A phenylalanine on a loop was the most distinctive residue of this site, offering a binder both an aromatic ring to rest against and a backbone to hydrogen-bond with. It belonged to a WYL domain-containing protein from Hominiventricola filiformis, and the binder was a nanobody. All structures and outcomes described here were predicted by computer, and none was measured.

Target sequence: MAAYAKATFGLYQGNKEKVHIQFPNSMCGVFIDRFGKDITFRPVNAEYSECAVDVNVSPQFFGWIFSLGKNVKVTRPVSVVEQMRKAAEEFVENY

Starting nanobody: QVQLQESGGGLVQAGGSLRLSCAASGNLASLIIMGWYRQAPGKEREFVAAISRNGNTAYADSVKGRFTISRDNAKNTVYLQMNSLKPEDTAVYYCASIDKSYWGQGTQVTVSS

Computed backbone of the complex, before any changes:
Amino acid sequence: MAAYAKATFGLYQGNKEKVHIQFPNSMCGVFIDRFGKDITFRPVNAEYSECAVDVNVSPQFFGWIFSLGKNVKVTRPVSVVEQMRKAAEEFVENY
Amino acid sequence: QVQLQESGGGLVQAGGSLRLSCAASGNLASLIIMGWYRQAPGKEREFVAAISRNGNTAYADSVKGRFTISRDNAKNTVYLQMNSLKPEDTAVYYCASIDKSYWGQGTQVTVSS
Repeated sequence: MAAYAKATFGLYQGNKEKVHIQFPNSMCGVFIDRFGKDITFRPVNAEYSECAVDVNVSPQFFGWIFSLGKNVKVTRPVSVVEQMRKAAEEFVENY
Repeated sequence: QVQLQESGGGLVQAGGSLRLSCAASGNLASLIIMGWYRQAPGKEREFVAAISRNGNTAYADSVKGRFTISRDNAKNTVYLQMNSLKPEDTAVYYCASIDKSYWGQGTQVTVSS
């Protein structure tokens, strides 16, 4: 049971968190496409906005954030920011 | 492409008020972040205020407490209420869809002392 559940529910490897993501204003559509059109946006300044979304914090989530480019970042909570930083350091070691 | 048309600019004495309007030619609700910018003579265009489709706002420090951005999706219009106007607020004011980089043609605001 435990081995079967682990193999079937590998998506539970991440922790559910409400994360805040800051991104260039031009990218609002990217976040709607991923998280649905009902997500809340908050303008930050002339260049950036943020949203708050519920995610499973996982290597797949980190990979998706990295794929959006250097101007997209997780800003909260601090624990996830630190996990993002660590994931980036490990990724660099492969190259 | 959505077209944006500003109105409501003019000449006003210091301490006065003006309300700018920005009419969108399409569905305003599809424009996620709307904003106002201004450009004074000899200066670069600067950010004034932004509003998301959810009603969340941000302001430049120079206008906080004096200016209020709002949007009315039913009327496809964004507003900038400008109170306690100062000569330093003299500029051409532009409405923009910040997320799509669409710009209006601008409306002149002149504040005399």

Residues are numbered sequentially along each chain, without an antibody numbering scheme. That phenylalanine was target F41. To one side lay a helix bearing C28 and I32, and to the other a strand running from R42 to N45. In the starting model, the binder's CDR1 covered the helix, CDR2 followed the loop and strand, CDR3 reached target N25, and framework residue F47 met target A46. Each candidate was made from the parent sequence, meaning the best design up to that point, and compared with it. All mutations were in the binder.

The first candidate was I32V/I33Y/I98V/D99G. Binder I32 had nestled among target C28, I32 and F41, while binder I33 touched C28, I98 touched N25, and D99 grazed N25, S26 and C28. The candidate ranked far worse and could not be placed reliably on the target. Shrinking one CDR1 side chain while enlarging its neighbor may have spoiled the fit to the helix, but the mutations could not be judged separately.

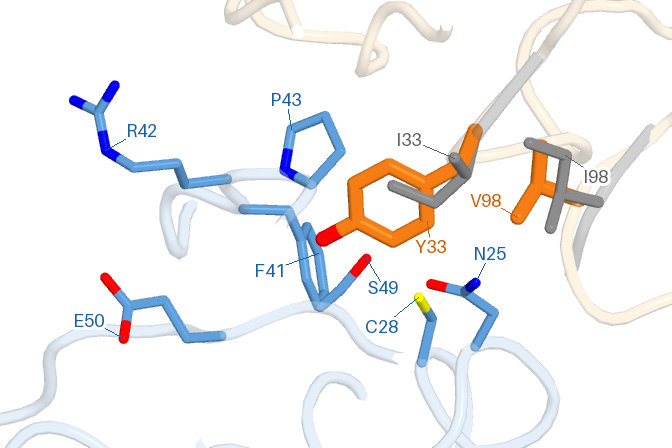
I33Y and I98V overlaid on the parent's pose near target N25, C28 and F41, with old side chains gray, new ones orange and target residues blue. Only one of the repeated predictions is pictured each time, with dashes for its possible hydrogen bonds; the discussion ignores those that don't recur across predictions.

I32S/A50M/A58I/I98L changed the same hydrophobic contact in CDR1, both alanines lying against target P43, and the isoleucine at target N25. It was computed to be strongly unfavorable, and no dependable binding geometry emerged. Serine would offer little to a nonpolar patch, and two larger residues might have crowded the proline, although neither explanation was isolated.

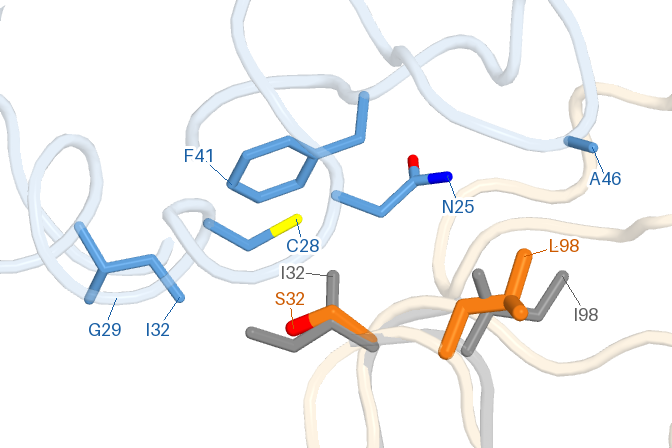
I98L and I32S on the parent's pose, with target N25, C28, I32 and F41.

In I33V/S52P, the residues replaced were an isoleucine touching target C28 and a serine that lay against target F41 and hydrogen-bonded to its backbone. This pair ranked worse. The nanobody shifted, so that V33 met target C28 and F41 and P52 met target I32. Binder I32 traded F41 for G29, F47 moved from A46 to P43, A50 left P43, and R53 formed a salt bridge with target D33. Proline has no hydroxyl, and the new contacts apparently did not repay the loss of the serine's bond and the original seating.

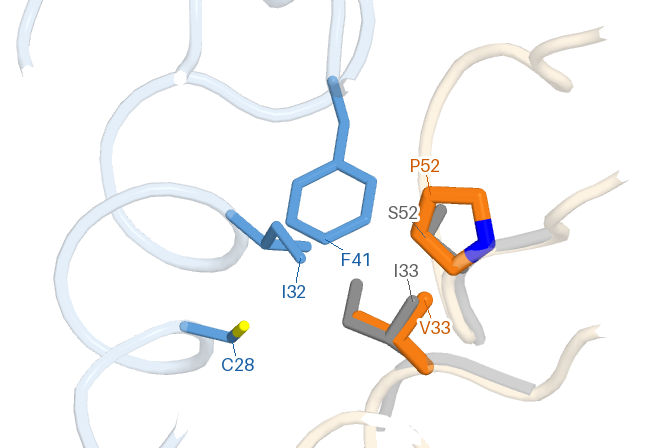
I33V and S52P beside target C28, I32 and F41, with the parent overlaid on the new pose.

Next came I33V/N54D/N56T/I98L. Both asparagines had hydrogen-bonded to the backbone of target F41, with N54 also touching T40 and N56 touching R42; the isoleucines met target C28 and N25. The result ranked far worse, leaving the binder's position uncertain. An aspartate side chain normally cannot donate a hydrogen bond as asparagine does, which was one possible cause among several.

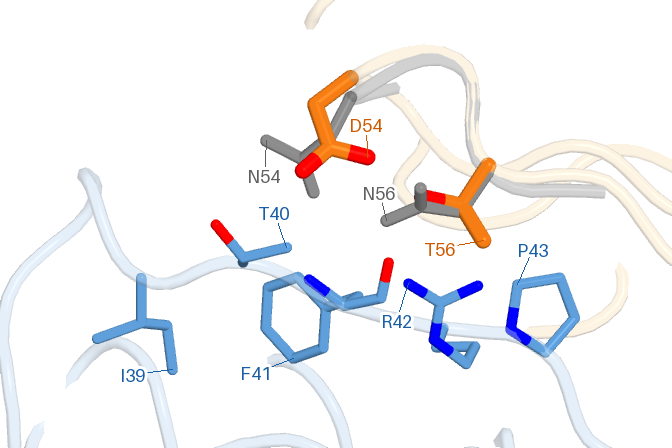
N56T and N54D on the parent's pose, along target T40, F41 and R42.

A58F stood alone, putting an aromatic ring where a methyl group had rested on target P43. It was computed to be highly unfavorable, and the model no longer settled on a trustworthy complex. Here the responsible mutation was unambiguous. The ring was probably too bulky for the space beside the strand.

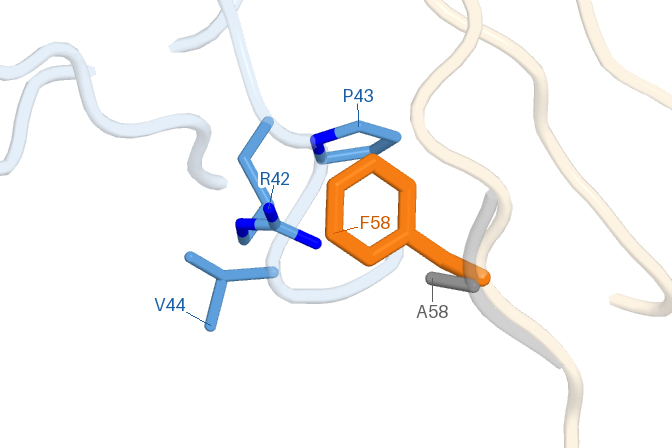
A58F on the parent's pose, next to target R42, P43 and V44.

The candidate I32L/I51V/R53G/I98V touched all three CDRs. Binder I32 had bridged the target helix and F41, I51 had brushed P43, R53 had hydrogen-bonded to the backbone of K37, and I98 had met N25. It ranked far below the parent sequence, with no credible placement. Three of these mutations looked conservative, but altered side-chain shapes, a missing arginine and a more flexible loop could each have contributed.

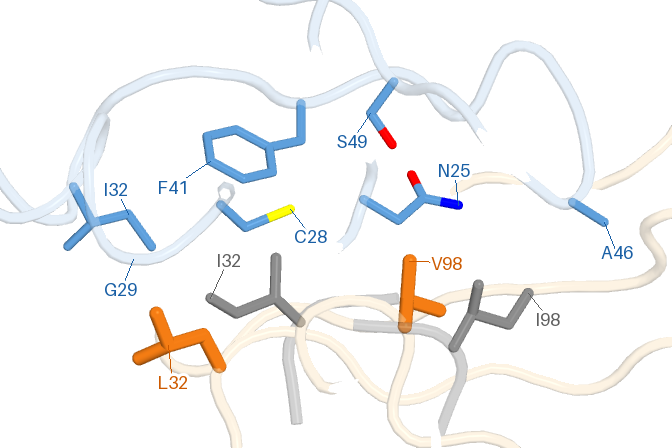
I32L and I98V with target N25, C28, I32 and F41.

I33A/R53Y/I98M/D99L replaced the binder's contacts with target C28, K37 and N25, along with the aspartate at the edge of the interface. The combination was strongly unfavorable in the calculation, and its contacts could not be assigned with confidence. Alanine might have left a gap over C28, though the other mutations could have mattered as much.

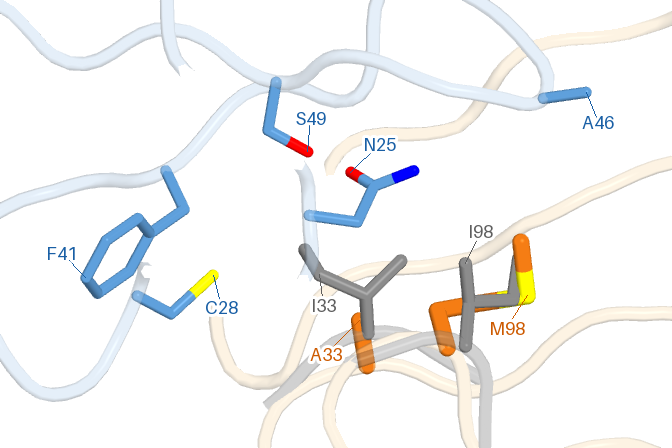
I98M and I33A on the parent's pose, near target N25, C28 and F41.

A58V/K100R altered the alanine on target P43 and a lysine with no stable target partner. This candidate ranked better and became the parent sequence. V58 kept P43 and extended along the target strand to V44 and N45, whereas R100 still made no lasting contact. Valine was therefore the likelier source of the gain, although it was not tested alone. A small branched side chain seemed to fill a space that could not take phenylalanine.

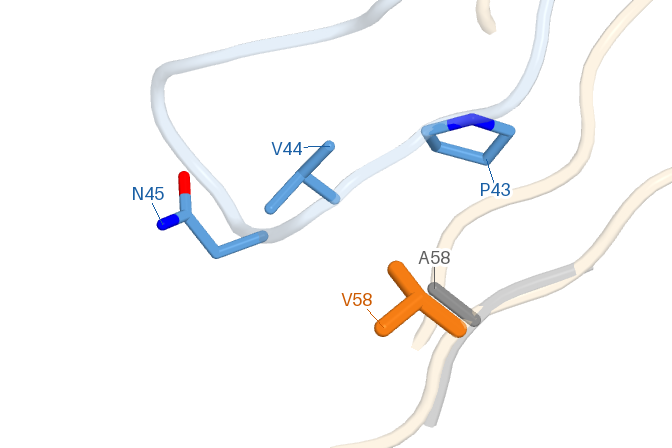
A58V against target P43, V44 and N45.

A50V then made the same substitution at the other alanine touching target P43. It ranked worse. V50 still met the proline, and elsewhere binder I33 gained target N25 and binder S52 gained P43. The contacts did not explain the decline, and they showed that touching more of the target need not improve a design.

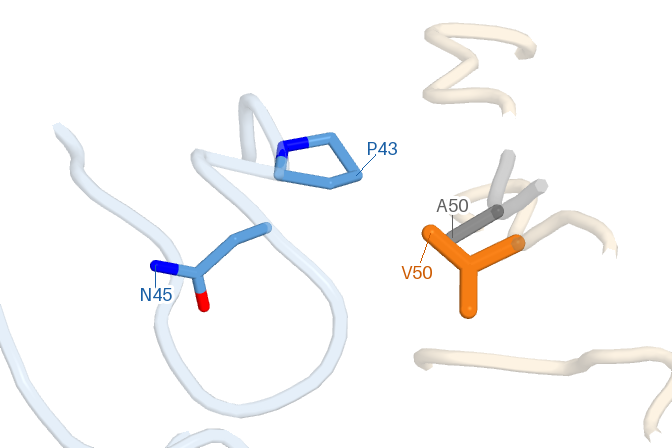
A50V beside target P43 and N45.

S52E/R53Y/I98R/D99E exchanged the residues bonded to the backbones of target F41 and K37, together with the CDR3 pair near target N25. The computed effect was very unfavorable, and no reliable arrangement of the two proteins was found. Long charged side chains at positions 52 and 98 may have been hard to accommodate where a small serine and a nonpolar isoleucine had sat.

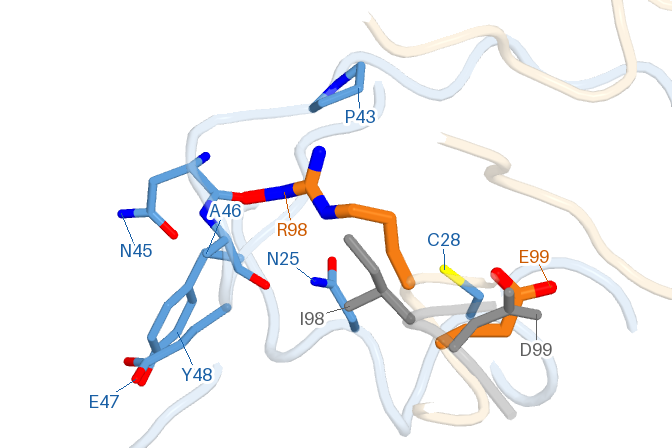
I98R and D99E near target N25, C28, A46 and E47.

In L31F/V58G/I98G/R100G, binder V58 had covered target P43 through N45 and I98 had touched N25, while L31 and R100 had no consistent partners. The candidate ranked far worse, with its docking unresolved. The glycines removed packing surface and probably loosened the backbone as well, and either effect could have been costly.

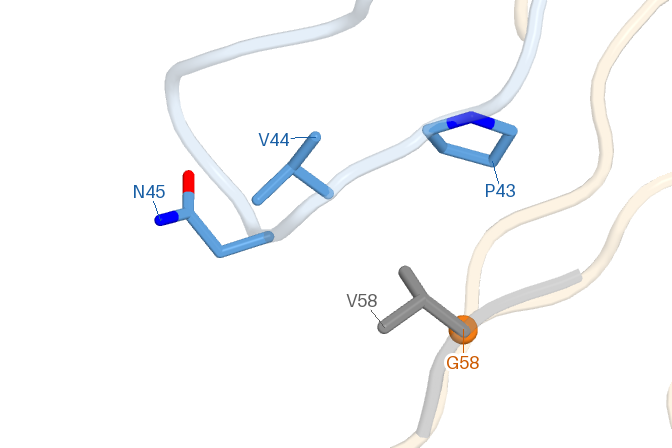
V58G on the parent's pose, by target P43, V44 and N45.

I33A/V58N changed one contact on the target helix, at C28, and one on the strand, from P43 to N45. Together they were computed to be strongly unfavorable. The complex was too uncertain to interpret, but shortening one hydrophobic side chain and making the other polar plausibly undermined both sides of the site.

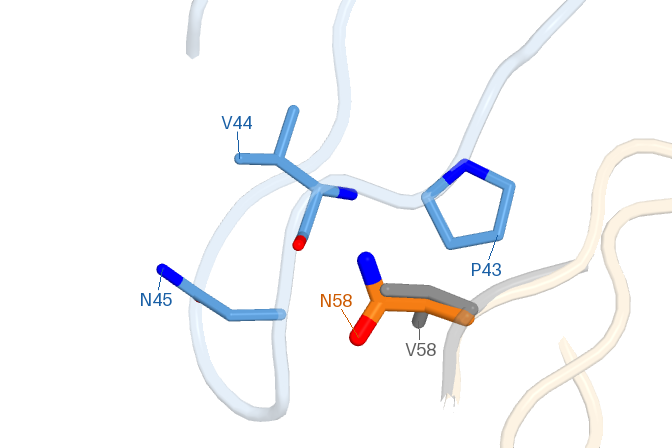
V58N on the parent's pose, facing target P43, V44 and N45.

I33V was then tried by itself, removing a single carbon from the side chain on target C28. It ranked far worse. V33 still touched C28, so the contacts did not account for a change this large. Isoleucine's extra reach may have made for a closer fit. The penalty had been milder alongside S52P, but that candidate had a different parent sequence and a shifted pose.

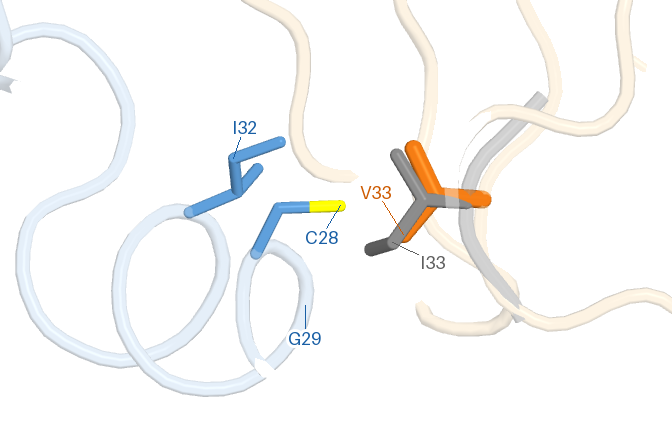
I33V near target C28, G29 and I32, with the parent overlaid on the new pose.

A29S/V58A/I98E/R100K restored the starting residues at positions 58 and 100 and added two new mutations. Of the residues replaced, only V58, on the target strand, and I98, on target N25, had made steady contacts. This set was highly unfavorable in the prediction and gave no well-defined complex. Undoing the earlier gain probably hurt, and a charge at position 98 may have added to the cost.

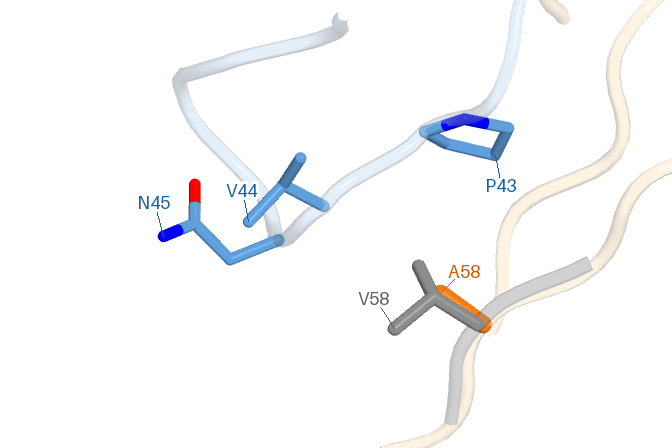
V58A on the parent's pose, alongside target P43, V44 and N45.

I51V/R53L/N54Y/N56S was confined to CDR2. Binder I51 had only skimmed target P43, but R53 had bonded to the backbone of K37 and both asparagines to that of F41. It ranked far worse, and the binder's location became doubtful. Disturbing several backbone hydrogen bonds together was a plausible cause, with no one mutation singled out.

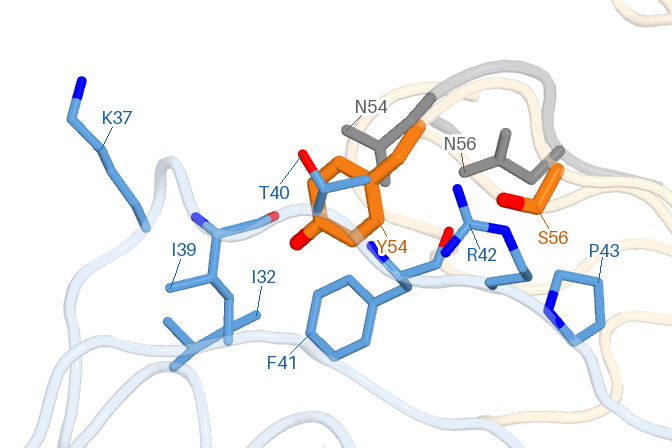
N54Y and N56S on the parent's pose, with target K37, T40, F41 and R42.

R53L isolated one of those mutations, replacing the arginine bonded to the backbone of target K37. It was computed to be unfavorable. L53 found no stable partner, which suggested that the arginine's hydrogen bond had been useful in this parent sequence. The loss was smaller than in the preceding candidate, so the other mutations there had probably contributed too.

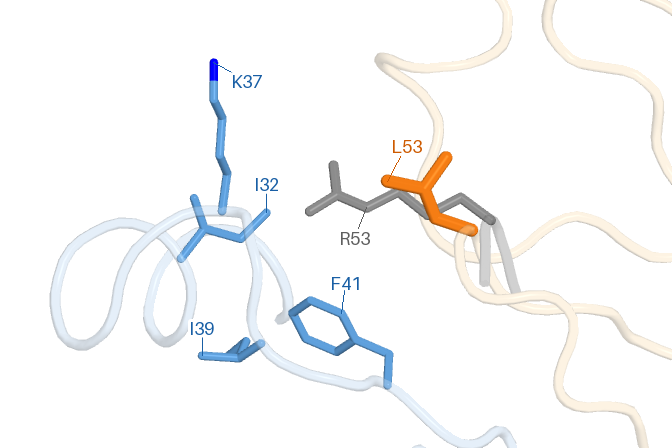
R53L near target I32, K37, I39 and F41.

I98L moved the branch point of the side chain on target N25 without changing its size. The candidate ranked better and was carried forward as the parent sequence. L98 retained N25 and also reached target A46, probably because leucine branches farther from the backbone. The same mutation had appeared in two combinations that ranked far worse, where its companions had presumably masked any benefit.

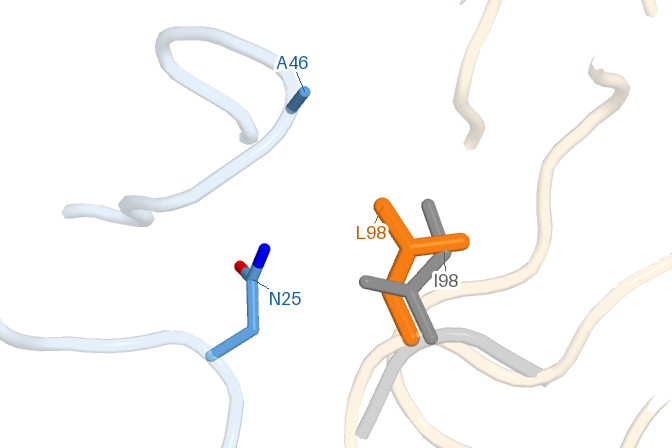
I98L with target N25 and A46.

R53V/N56L/T57P/R100K followed. Binder R53 had bonded to the backbone of target K37, N56 had bonded to that of F41 while lying against R42, T57 had grazed P43, and R100 had no regular contact. The combination ranked better and became the parent sequence. L56 stayed against R42 without the hydrogen bond, and V53, P57 and K100 made no persistent contacts. Binder S52 gained target P43 as A50 lost it. These contacts did not readily explain the improvement. Leucine may have suited the nonpolar stem of R42, and proline may have stiffened CDR2, offsetting the lost bonds, but no single mutation could be credited.

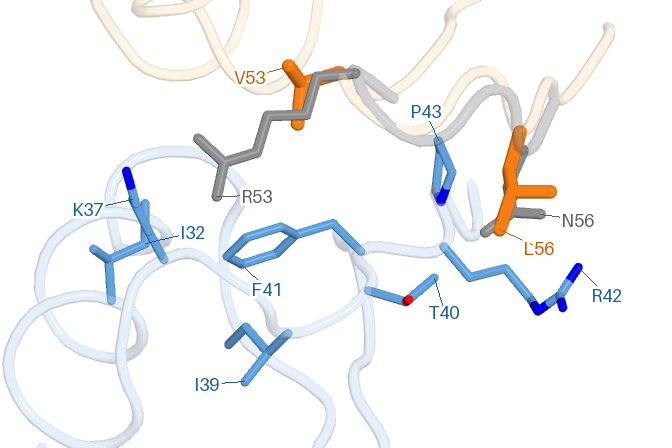
N56L and R53V near target K37, T40, F41 and R42.

That candidate was the best design overall. It differed from the start by R53V/N56L/T57P/A58V/I98L, position 100 having returned to lysine, and it ranked far better than the starting nanobody, with a confidently predicted interface.

Final nanobody: QVQLQESGGGLVQAGGSLRLSCAASGNLASLIIMGWYRQAPGKEREFVAAISVNGLPVYADSVKGRFTISRDNAKNTVYLQMNSLKPEDTAVYYCASLDKSYWGQGTQVTVSS

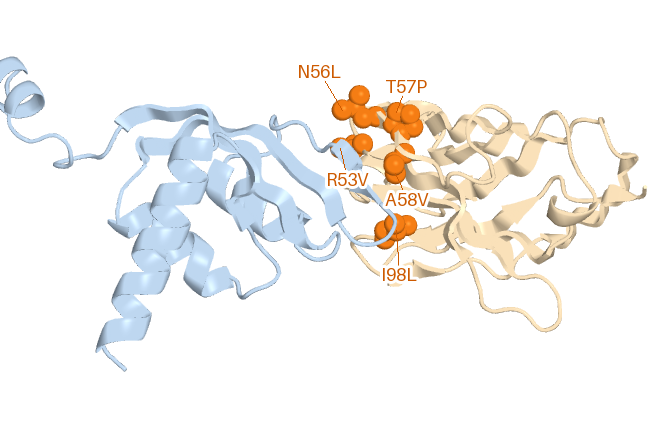
The whole final complex, with the target pale blue, the binder pale orange and side chains that differ from the start as orange spheres.

Taken together, the predictions favored a binder that hydrogen-bonded to the backbone of target F41 and placed closely fitted nonpolar side chains on either side. The small polar residues S52 and N54 supplied those bonds, though neither was mutated alone. On the helix side, binder I32 covered target C28, I32 and F41, binder I33 met N25 and C28, and D99 also rested on C28. The evidence for isoleucine was clearest at position 33. On the strand side, the preferred design had valine at 58 against target P43 and V44 and leucine at 56 against R42, both introduced with other mutations. Leucine at 98 spanned target N25 and A46, and binder F47 also lay against A46.

The predictions argued against shortening binder I33, enlarging A50 to valine or putting phenylalanine at 58. Less directly, they disfavored glycine or polar residues at 58 and 98 and replacement of binder I32, S52 or N54. The hydrogen bonds from R53 and N56 were dispensable in one combination, but giving up the first on its own, through R53L, was computed to be unfavorable.